# Nanobody variants against a Streptomycetaceae plasmid stabilization protein

The nanobody covered a face of a Streptomycetaceae plasmid stabilization protein built from β-strands, part of a helix and adjoining loops. Hydrophobic side chains on the strands lay among acidic and basic residues.

Target sequence: MRYAIVWDEVAIDTAARFLKDDHDGLRQVMDAVDLLADNPRPDGTFEYGSPDLRRMHVGRHRVMYEITDNVLTIVVIHLGRLS

Starting nanobody: QVQLVESGGALVQPGGSLRLSCAASGFTFSNNPMRWYRQAPGKEREWVAYIESGNGRTFYEDSVKGRFTISRDDARNTVYLQMNSLKPEDTAVYYCAKRSVSGDEPAILSWGQGTQVTVSS

The predicted pose of the binder on its target:
């Protein structure tokens, strides 16, 4: 099964800012997010109280995303940085 | 039509507490996760807190964890943000938000008008 990847408007604005000051780091984030389309619950991500709300660490970045299995959609809700 | 109306913003001293409310209408509130964002002057809007529908689990941005509590009352179609131990850097307009049901990219959020919180030393 393949999931659609959608970014919330605030998350995509944050991604644009991070891309400007850490191109390689954000490229790693975008690659990791793209892989969720084929594997929404990979090893090394973690549940926040449900299997459908997850956090993924990619280098110094953290991605919070929501999975909706019945419509095969992943929404990136929040993109943050470790300190 | 979706409406989100924030209230409870005020001027408070550092260390003080404040409770924000967001009254929601125009959608099935109990099926929708709700979020708080804030925007300080000269800064971009940032995520603060998230509450799931159903199980009501909560998530926080690191800078507010332990000080802020998001909650919901599905009977009143209202989401709350309890803010304790307030700091000057919490000064911002606070917005509640939900994801729109449209399938457009990027996913569009529905926003309230915001409520001003000012923490002055």
């Amino acid at each position: 099964m393949r999931y659609a990847i959608v970014w919330d408007e605030v998350a995509i604005d944050t991604a644009a800012r991070f891309l400007k000051d850490d191109h390689d780091g954000l490229r790693q984030v975008m690659d990791a997010v793209d892989l969720l389309a084929d594997n929404p619950r990979p090893d090394g991500t973690f549940e926040y109280g449900s299997p459908d709300l997850r956090r993924m660490h990619v280098g110094r970045h953290r991605v919070m995303y929501e999975i909706t299995d019945n419509v095969l959609t992943i929404v990136v809700i929040h993109l943050g940085r470790l300190s | 039509q979706v409406q989100l109306v924030e209230s409870g913003g005020a001027l408070v001293q550092p260390g003080g507490s404040l409770r924000l409310s967001c009254a929601a209408s125009g959608f099935t509130f109990s099926n929708n996760p709700m979020r708080w964002y804030r925007q300080a002057p000269g800064k971009e809007r940032e995520w603060v807190a998230y509450i799931e529908s159903g199980n009501g689990r909560t998530f926080y941005e690191d800078s507010v964890k332990g000080r802020f509590t998001i909650s919901r009352d599905d009977a009143r179609n209202t989401v709350y943000l309890q803010m304790n131990s307030l700091k000057p850097e919490d000064t911002a307009v606070y917005y509640c938000a939900k994801r729109s049901v449209s399938g457009d990219e990027p996913a569009i959020l529905s926003w309230g008008q915001g409520t001003q919180v000012t923490v002055s030393s």

All structures and outcomes described here came from computational prediction, and none was measured. Numbering runs sequentially along each chain and follows no antibody scheme. Each variant was compared with its parent, the best design at that point.

## 1. R99Y+A107N

The CDR3 mutations R99Y+A107N greatly reduced predicted binding. In the parent, R99 formed a salt bridge with target E66 and lay against V75, while A107 made backbone hydrogen bonds with target W7 and E9. The variant could not be placed reliably, and neither mutation could be blamed individually.

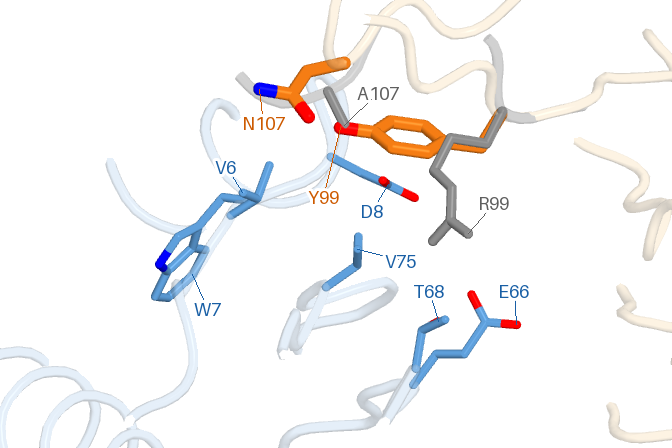
R99Y+A107N overlaid on the parent's pose, with old side chains gray, new ones orange and target residues, including W7, D8, E66 and V75, blue. Only one of the repeated predictions is pictured each time, with dashes for its possible hydrogen bonds; some don't hold up in repeat predictions, and the text doesn't count them.

## 2. R57G+F59Y

With R57G+F59Y in CDR2, predicted binding improved, and this variant became the parent. Glycine gave up the hydrogen bond from R57 to the backbone of target G49. Y59 kept the ring's contacts with target Y48 and L53 but not M64, and binder E52 lost its hydrogen bond to target S50. These losses did not explain the gain.

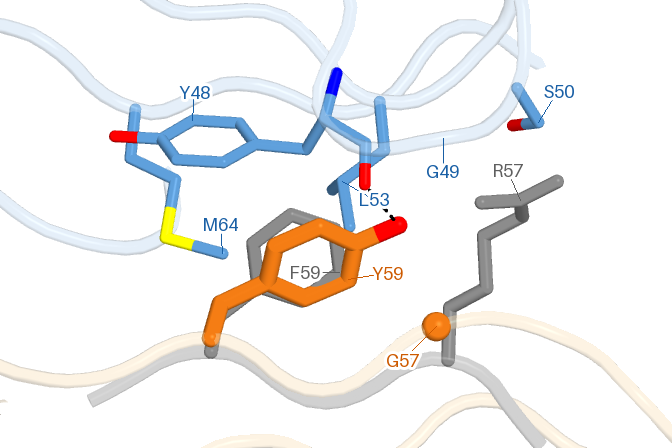
R57G+F59Y beside target Y48, G49, S50, L53 and M64.

## 3. T58S+Y59T

The CDR2 pair T58S+Y59T came out ahead in the prediction and was carried forward. S58 grazed target Y48, whereas T58 had made no stable contact. T59 reached target M64 as well as Y48 and L53, and binder E52 regained its bond to target S50. An aromatic ring thus appeared unnecessary at position 59, although the two mutations were not separated.

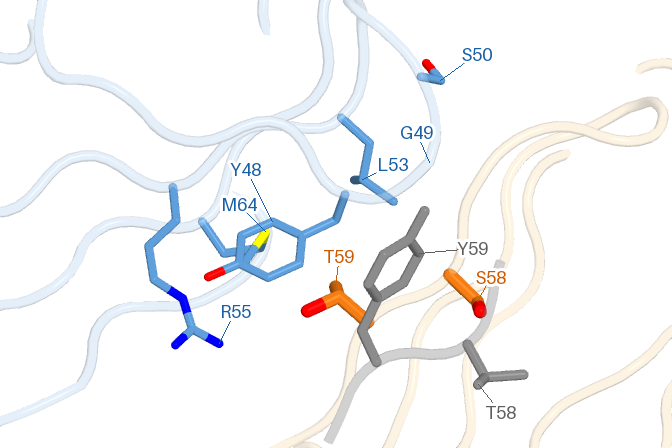
T58S+Y59T near target Y48, S50, L53 and M64.

## 4. R99G+P106A

Predicted binding fell sharply with R99G+P106A, both in CDR3. R99 had rested on target V75, and P106 on the target's helix at E9 and I12. No dependable binding mode emerged. Adding a glycine and removing a proline may have loosened the loop as well as shrinking its contact surface.

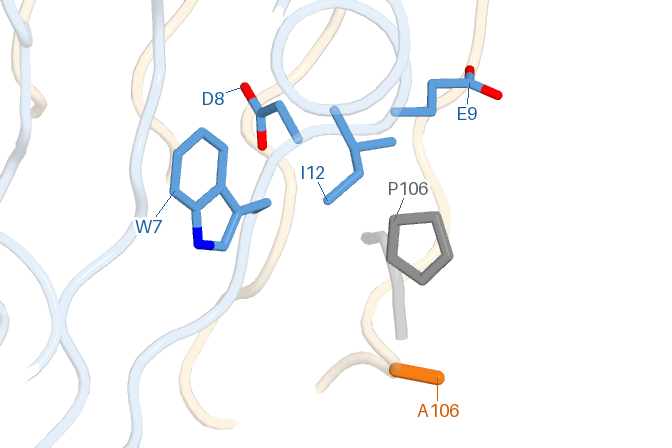
P106A overlaid on the parent's pose, with target W7, D8, E9 and I12.

## 5. R99I+E105S

R99I+E105S was expected to hurt binding severely. In the parent's CDR3, R99 contacted target V75, while E105 only brushed target I5 and V6. The variant's position on the target was uncertain. Hydrophobic bulk may be a poor substitute for the long, charged arginine, but E105S could also have contributed.

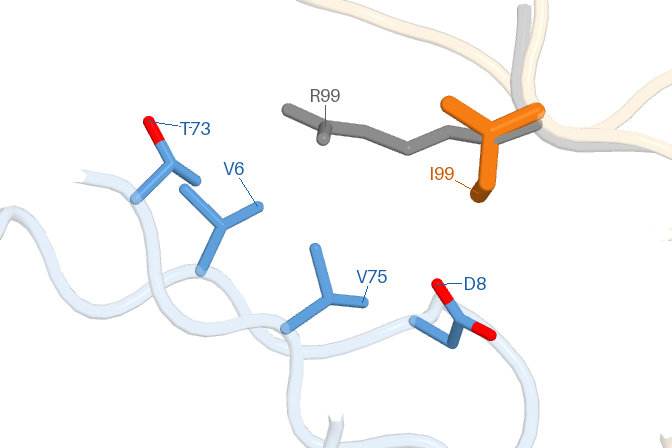
R99I superimposed on the parent's pose, near target V6, D8, T73 and V75.

## 6. L109I

The single CDR3 mutation L109I came out far behind in the prediction. Like leucine, isoleucine lay against target E9 and hydrogen-bonded to it through the backbone, and it also touched target D8. The contacts did not account for the loss. Branching closer to the backbone may have strained the loop.

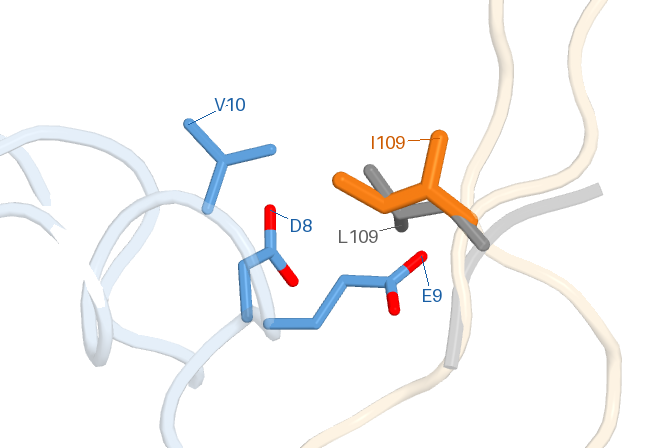
L109I with target D8, E9 and V10.

## 7. E52W

E52W in CDR2 reduced predicted binding. The glutamate had sat near the like charge of target D52, but it also hydrogen-bonded to target S50 and touched L53. Tryptophan leaned on target D52 and E66 instead. Relief of the repulsion apparently did not make up for the lost contacts and a bulky ring among acidic groups.

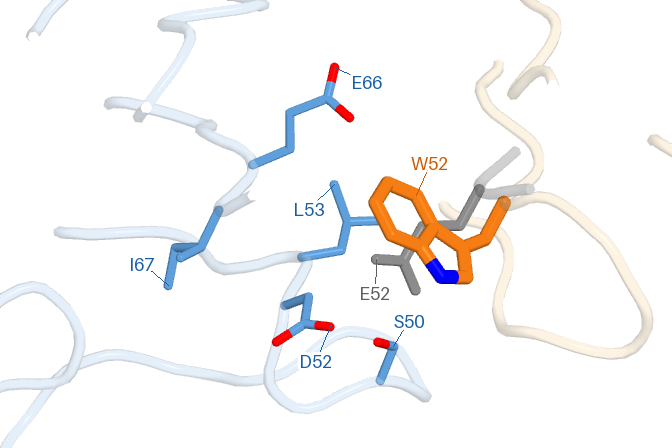
E52W among target S50, D52, L53 and E66.

## 8. Y50F+E105Y

Combining Y50F in CDR2 with E105Y in CDR3 lowered predicted binding greatly and left no trustworthy model of the complex. Y50 had packed against target L53 and I77 and hydrogen-bonded to E66. Phenylalanine lacks the hydroxyl for that bond, a plausible cause, although the new ring at the previously peripheral position 105 could not be excluded.

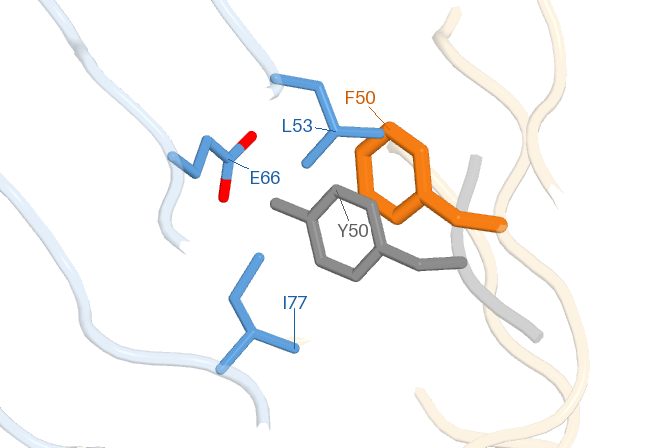
Y50F beside target L53, E66 and I77.

## 9. I108P+L109F

I108P+L109F fell far behind the parent in the prediction. In CDR3, I108 had only skimmed target E9, whereas L109 held it through packing and a backbone hydrogen bond. With no reliable placement of the variant, a backbone restricted by proline and crowding by phenylalanine both remained possible explanations.

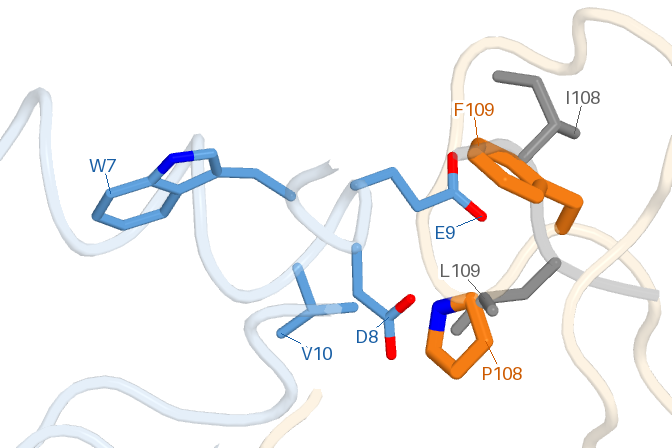
I108P+L109F overlaid on the parent's pose, with target W7, D8, E9 and V10.

## 10. A107N

On its own, A107N in CDR3 greatly improved predicted binding and gave the new parent. Asparagine preserved alanine's backbone pairing with target W7 and E9, while adding packing against V6 and D8 and a hydrogen bond to D8. Its amide probably suited this acidic spot at the end of a strand.

Elsewhere, binder E61 gained a salt bridge with target R62, and binder K65 and P106 reached target Y48 and W7, respectively. Binder R99 lost contact with target V75. The result pointed to R99Y as the likely liability in variant 1, although CDR2 had since changed.

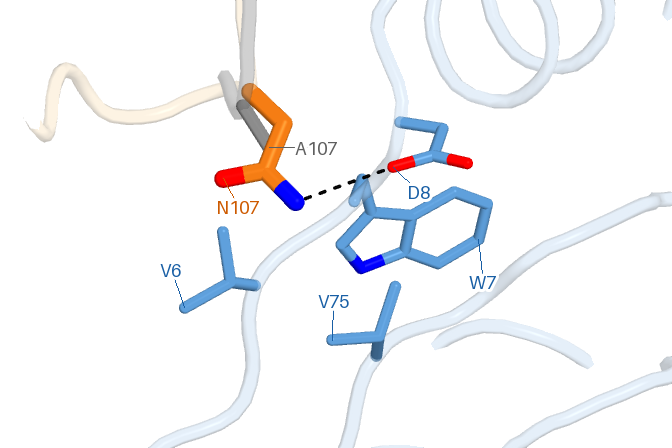
A107N with target V6, W7, D8 and V75.

## 11. E52N+I108P

E52N+I108P was expected to hurt binding. In CDR2, N52 escaped the repulsion from target D52 and E66 and hydrogen-bonded to E66, but lost target S50 and L53. In CDR3, P108 remained marginal to the interface. Several other contacts shifted, including loss of the salt bridge from binder E44 to target R17, so no single cause stood out.

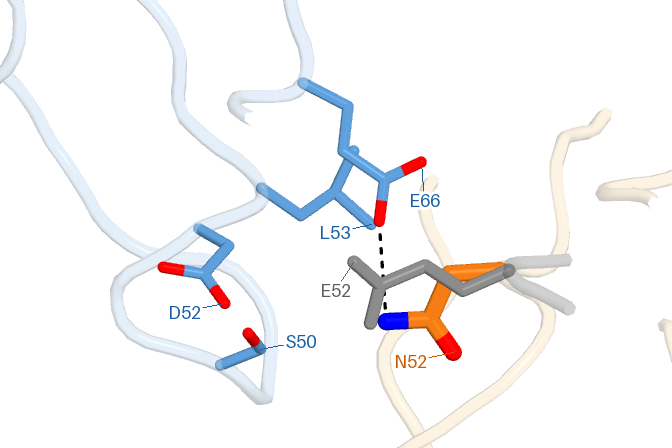
E52N near target S50, D52, L53 and E66.

## 12. T59N

T59N in CDR2 caused a large drop in predicted binding. In this parent, threonine hydrogen-bonded to the backbone of target Y48 and nestled against Y48, L53 and M64. Asparagine retained only the packing with Y48. Being more polar and lacking threonine's methyl group, it probably fitted the hydrophobic patch poorly.

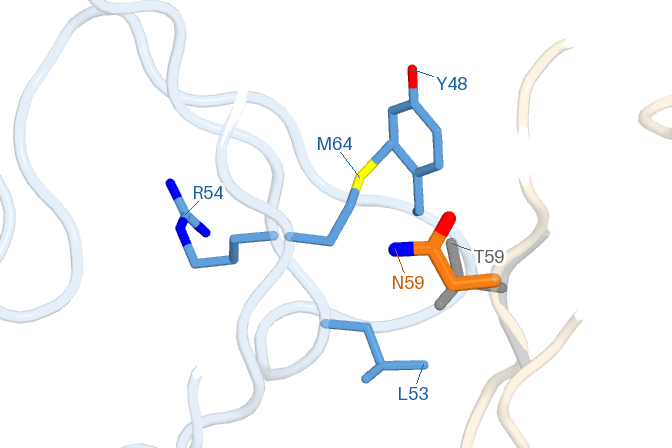
T59N beside target Y48, L53, R54 and M64.

## 13. Y50I+I108H

The prediction put Y50I+I108H far behind the parent. In CDR2, I50 still touched target L53, but lost tyrosine's contact with I77 and its hydrogen bond to E66. In CDR3, H108 gained a hydrogen bond to target E9. The losses at position 50 seemed the likelier cause, though this was not isolated.

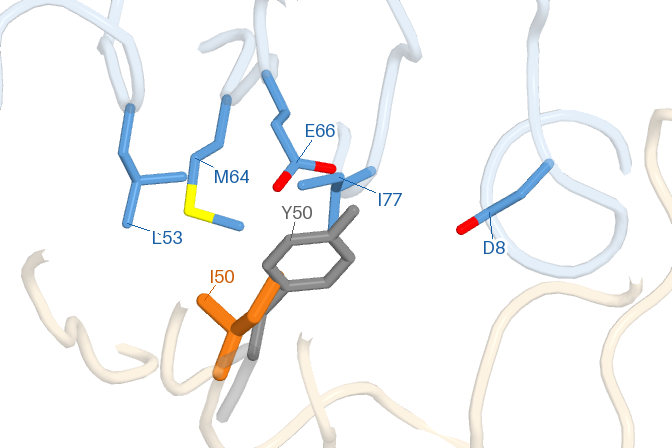
Y50I with target L53, M64, E66 and I77.

## 14. L109Y

Predicted binding was much reduced by L109Y in CDR3. Leucine had fitted against target E9, whereas the tyrosine variant had no well-defined position on the target. Together with L109I, this suggested a need for leucine's particular shape.

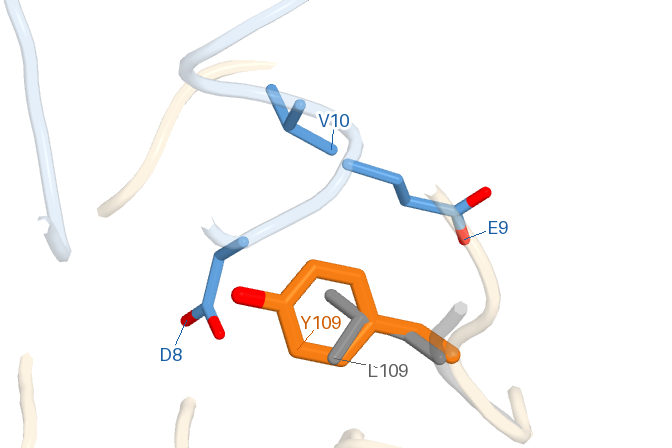
L109Y superimposed on the parent's pose, near target D8, E9 and V10.

## 15. E52D+L109F

E52D+L109F was expected to hurt greatly, and the modelled complex was unreliable. In CDR2, aspartate kept the negative charge but may have been too short to reach target S50. In CDR3, an aromatic ring again replaced the leucine beside target E9. Either mutation could have been responsible.

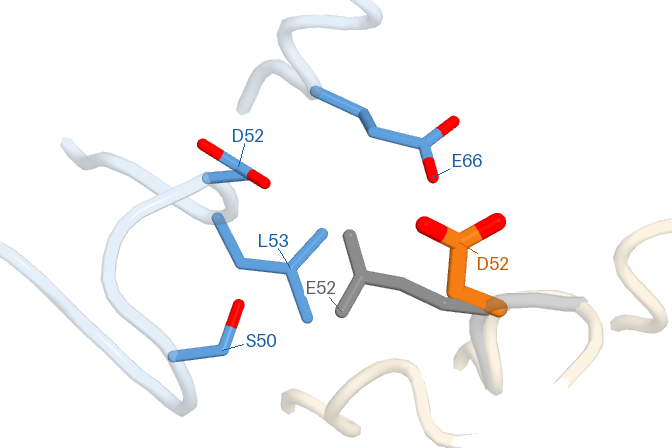
E52D overlaid on the parent's pose, with target S50, D52, L53 and E66.

## 16. Y50R

With Y50R in CDR2, predicted binding dropped steeply, and no credible binding mode remained. Arginine could in principle pair with target E66, but it probably could not replace a ring that packed against L53 and I77 while presenting a hydroxyl to that glutamate.

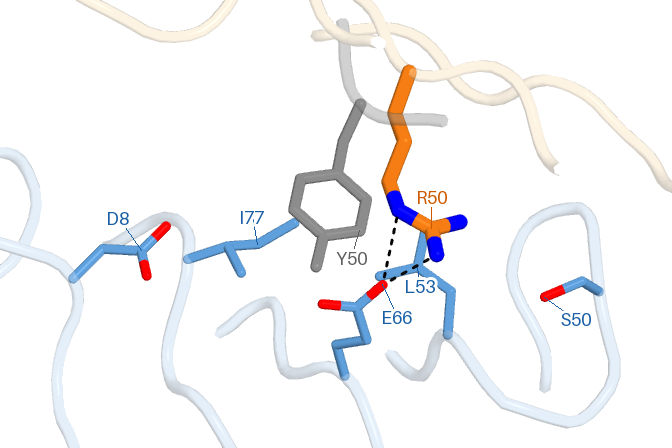
Y50R among target D8, S50, L53, E66 and I77.

## Final design and interface preferences

Variant 10 was the best design and came out far ahead of the start in the prediction, with a confidently modelled interface. It carried R57G+T58S+F59T+A107N.

Final nanobody: QVQLVESGGALVQPGGSLRLSCAASGFTFSNNPMRWYRQAPGKEREWVAYIESGNGGSTYEDSVKGRFTISRDDARNTVYLQMNSLKPEDTAVYYCAKRSVSGDEPNILSWGQGTQVTVSS

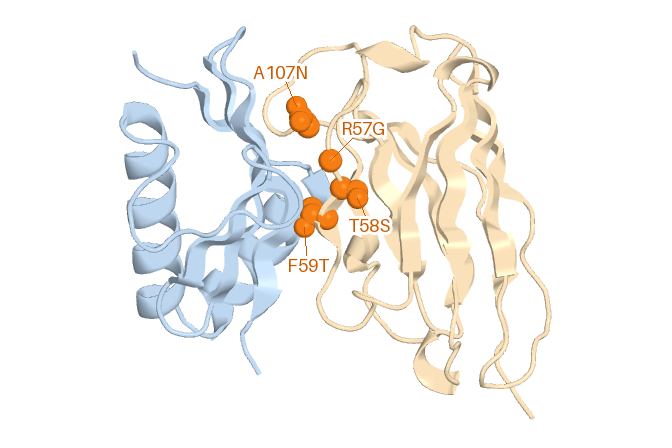
The final complex, with the target pale blue, the binder pale orange and side chains that differ from the start as orange spheres.

In CDR3, the predictions favored backbone pairing with target W7 and E9, an asparagine at 107 to bond with target D8, and leucine at 109. In CDR2, they favored side chains that combine packing with a hydrogen bond: tyrosine at 50 for target L53, I77 and E66, and threonine at 59 for target Y48, L53 and M64. Glutamate at 52 was preferred despite its acidic neighbors.

The unmutated framework supplied aromatic contacts from Y37, W47 and W111, and salt bridges from R35, E44, E61 and D62 to target D8, R17, R62 and R55, respectively.

The predictions disfavored isoleucine or tyrosine at binder position 109, arginine at 50, tryptophan at 52 and asparagine at 59. They also favored keeping binder R99 and P106, although that evidence came only from paired mutations.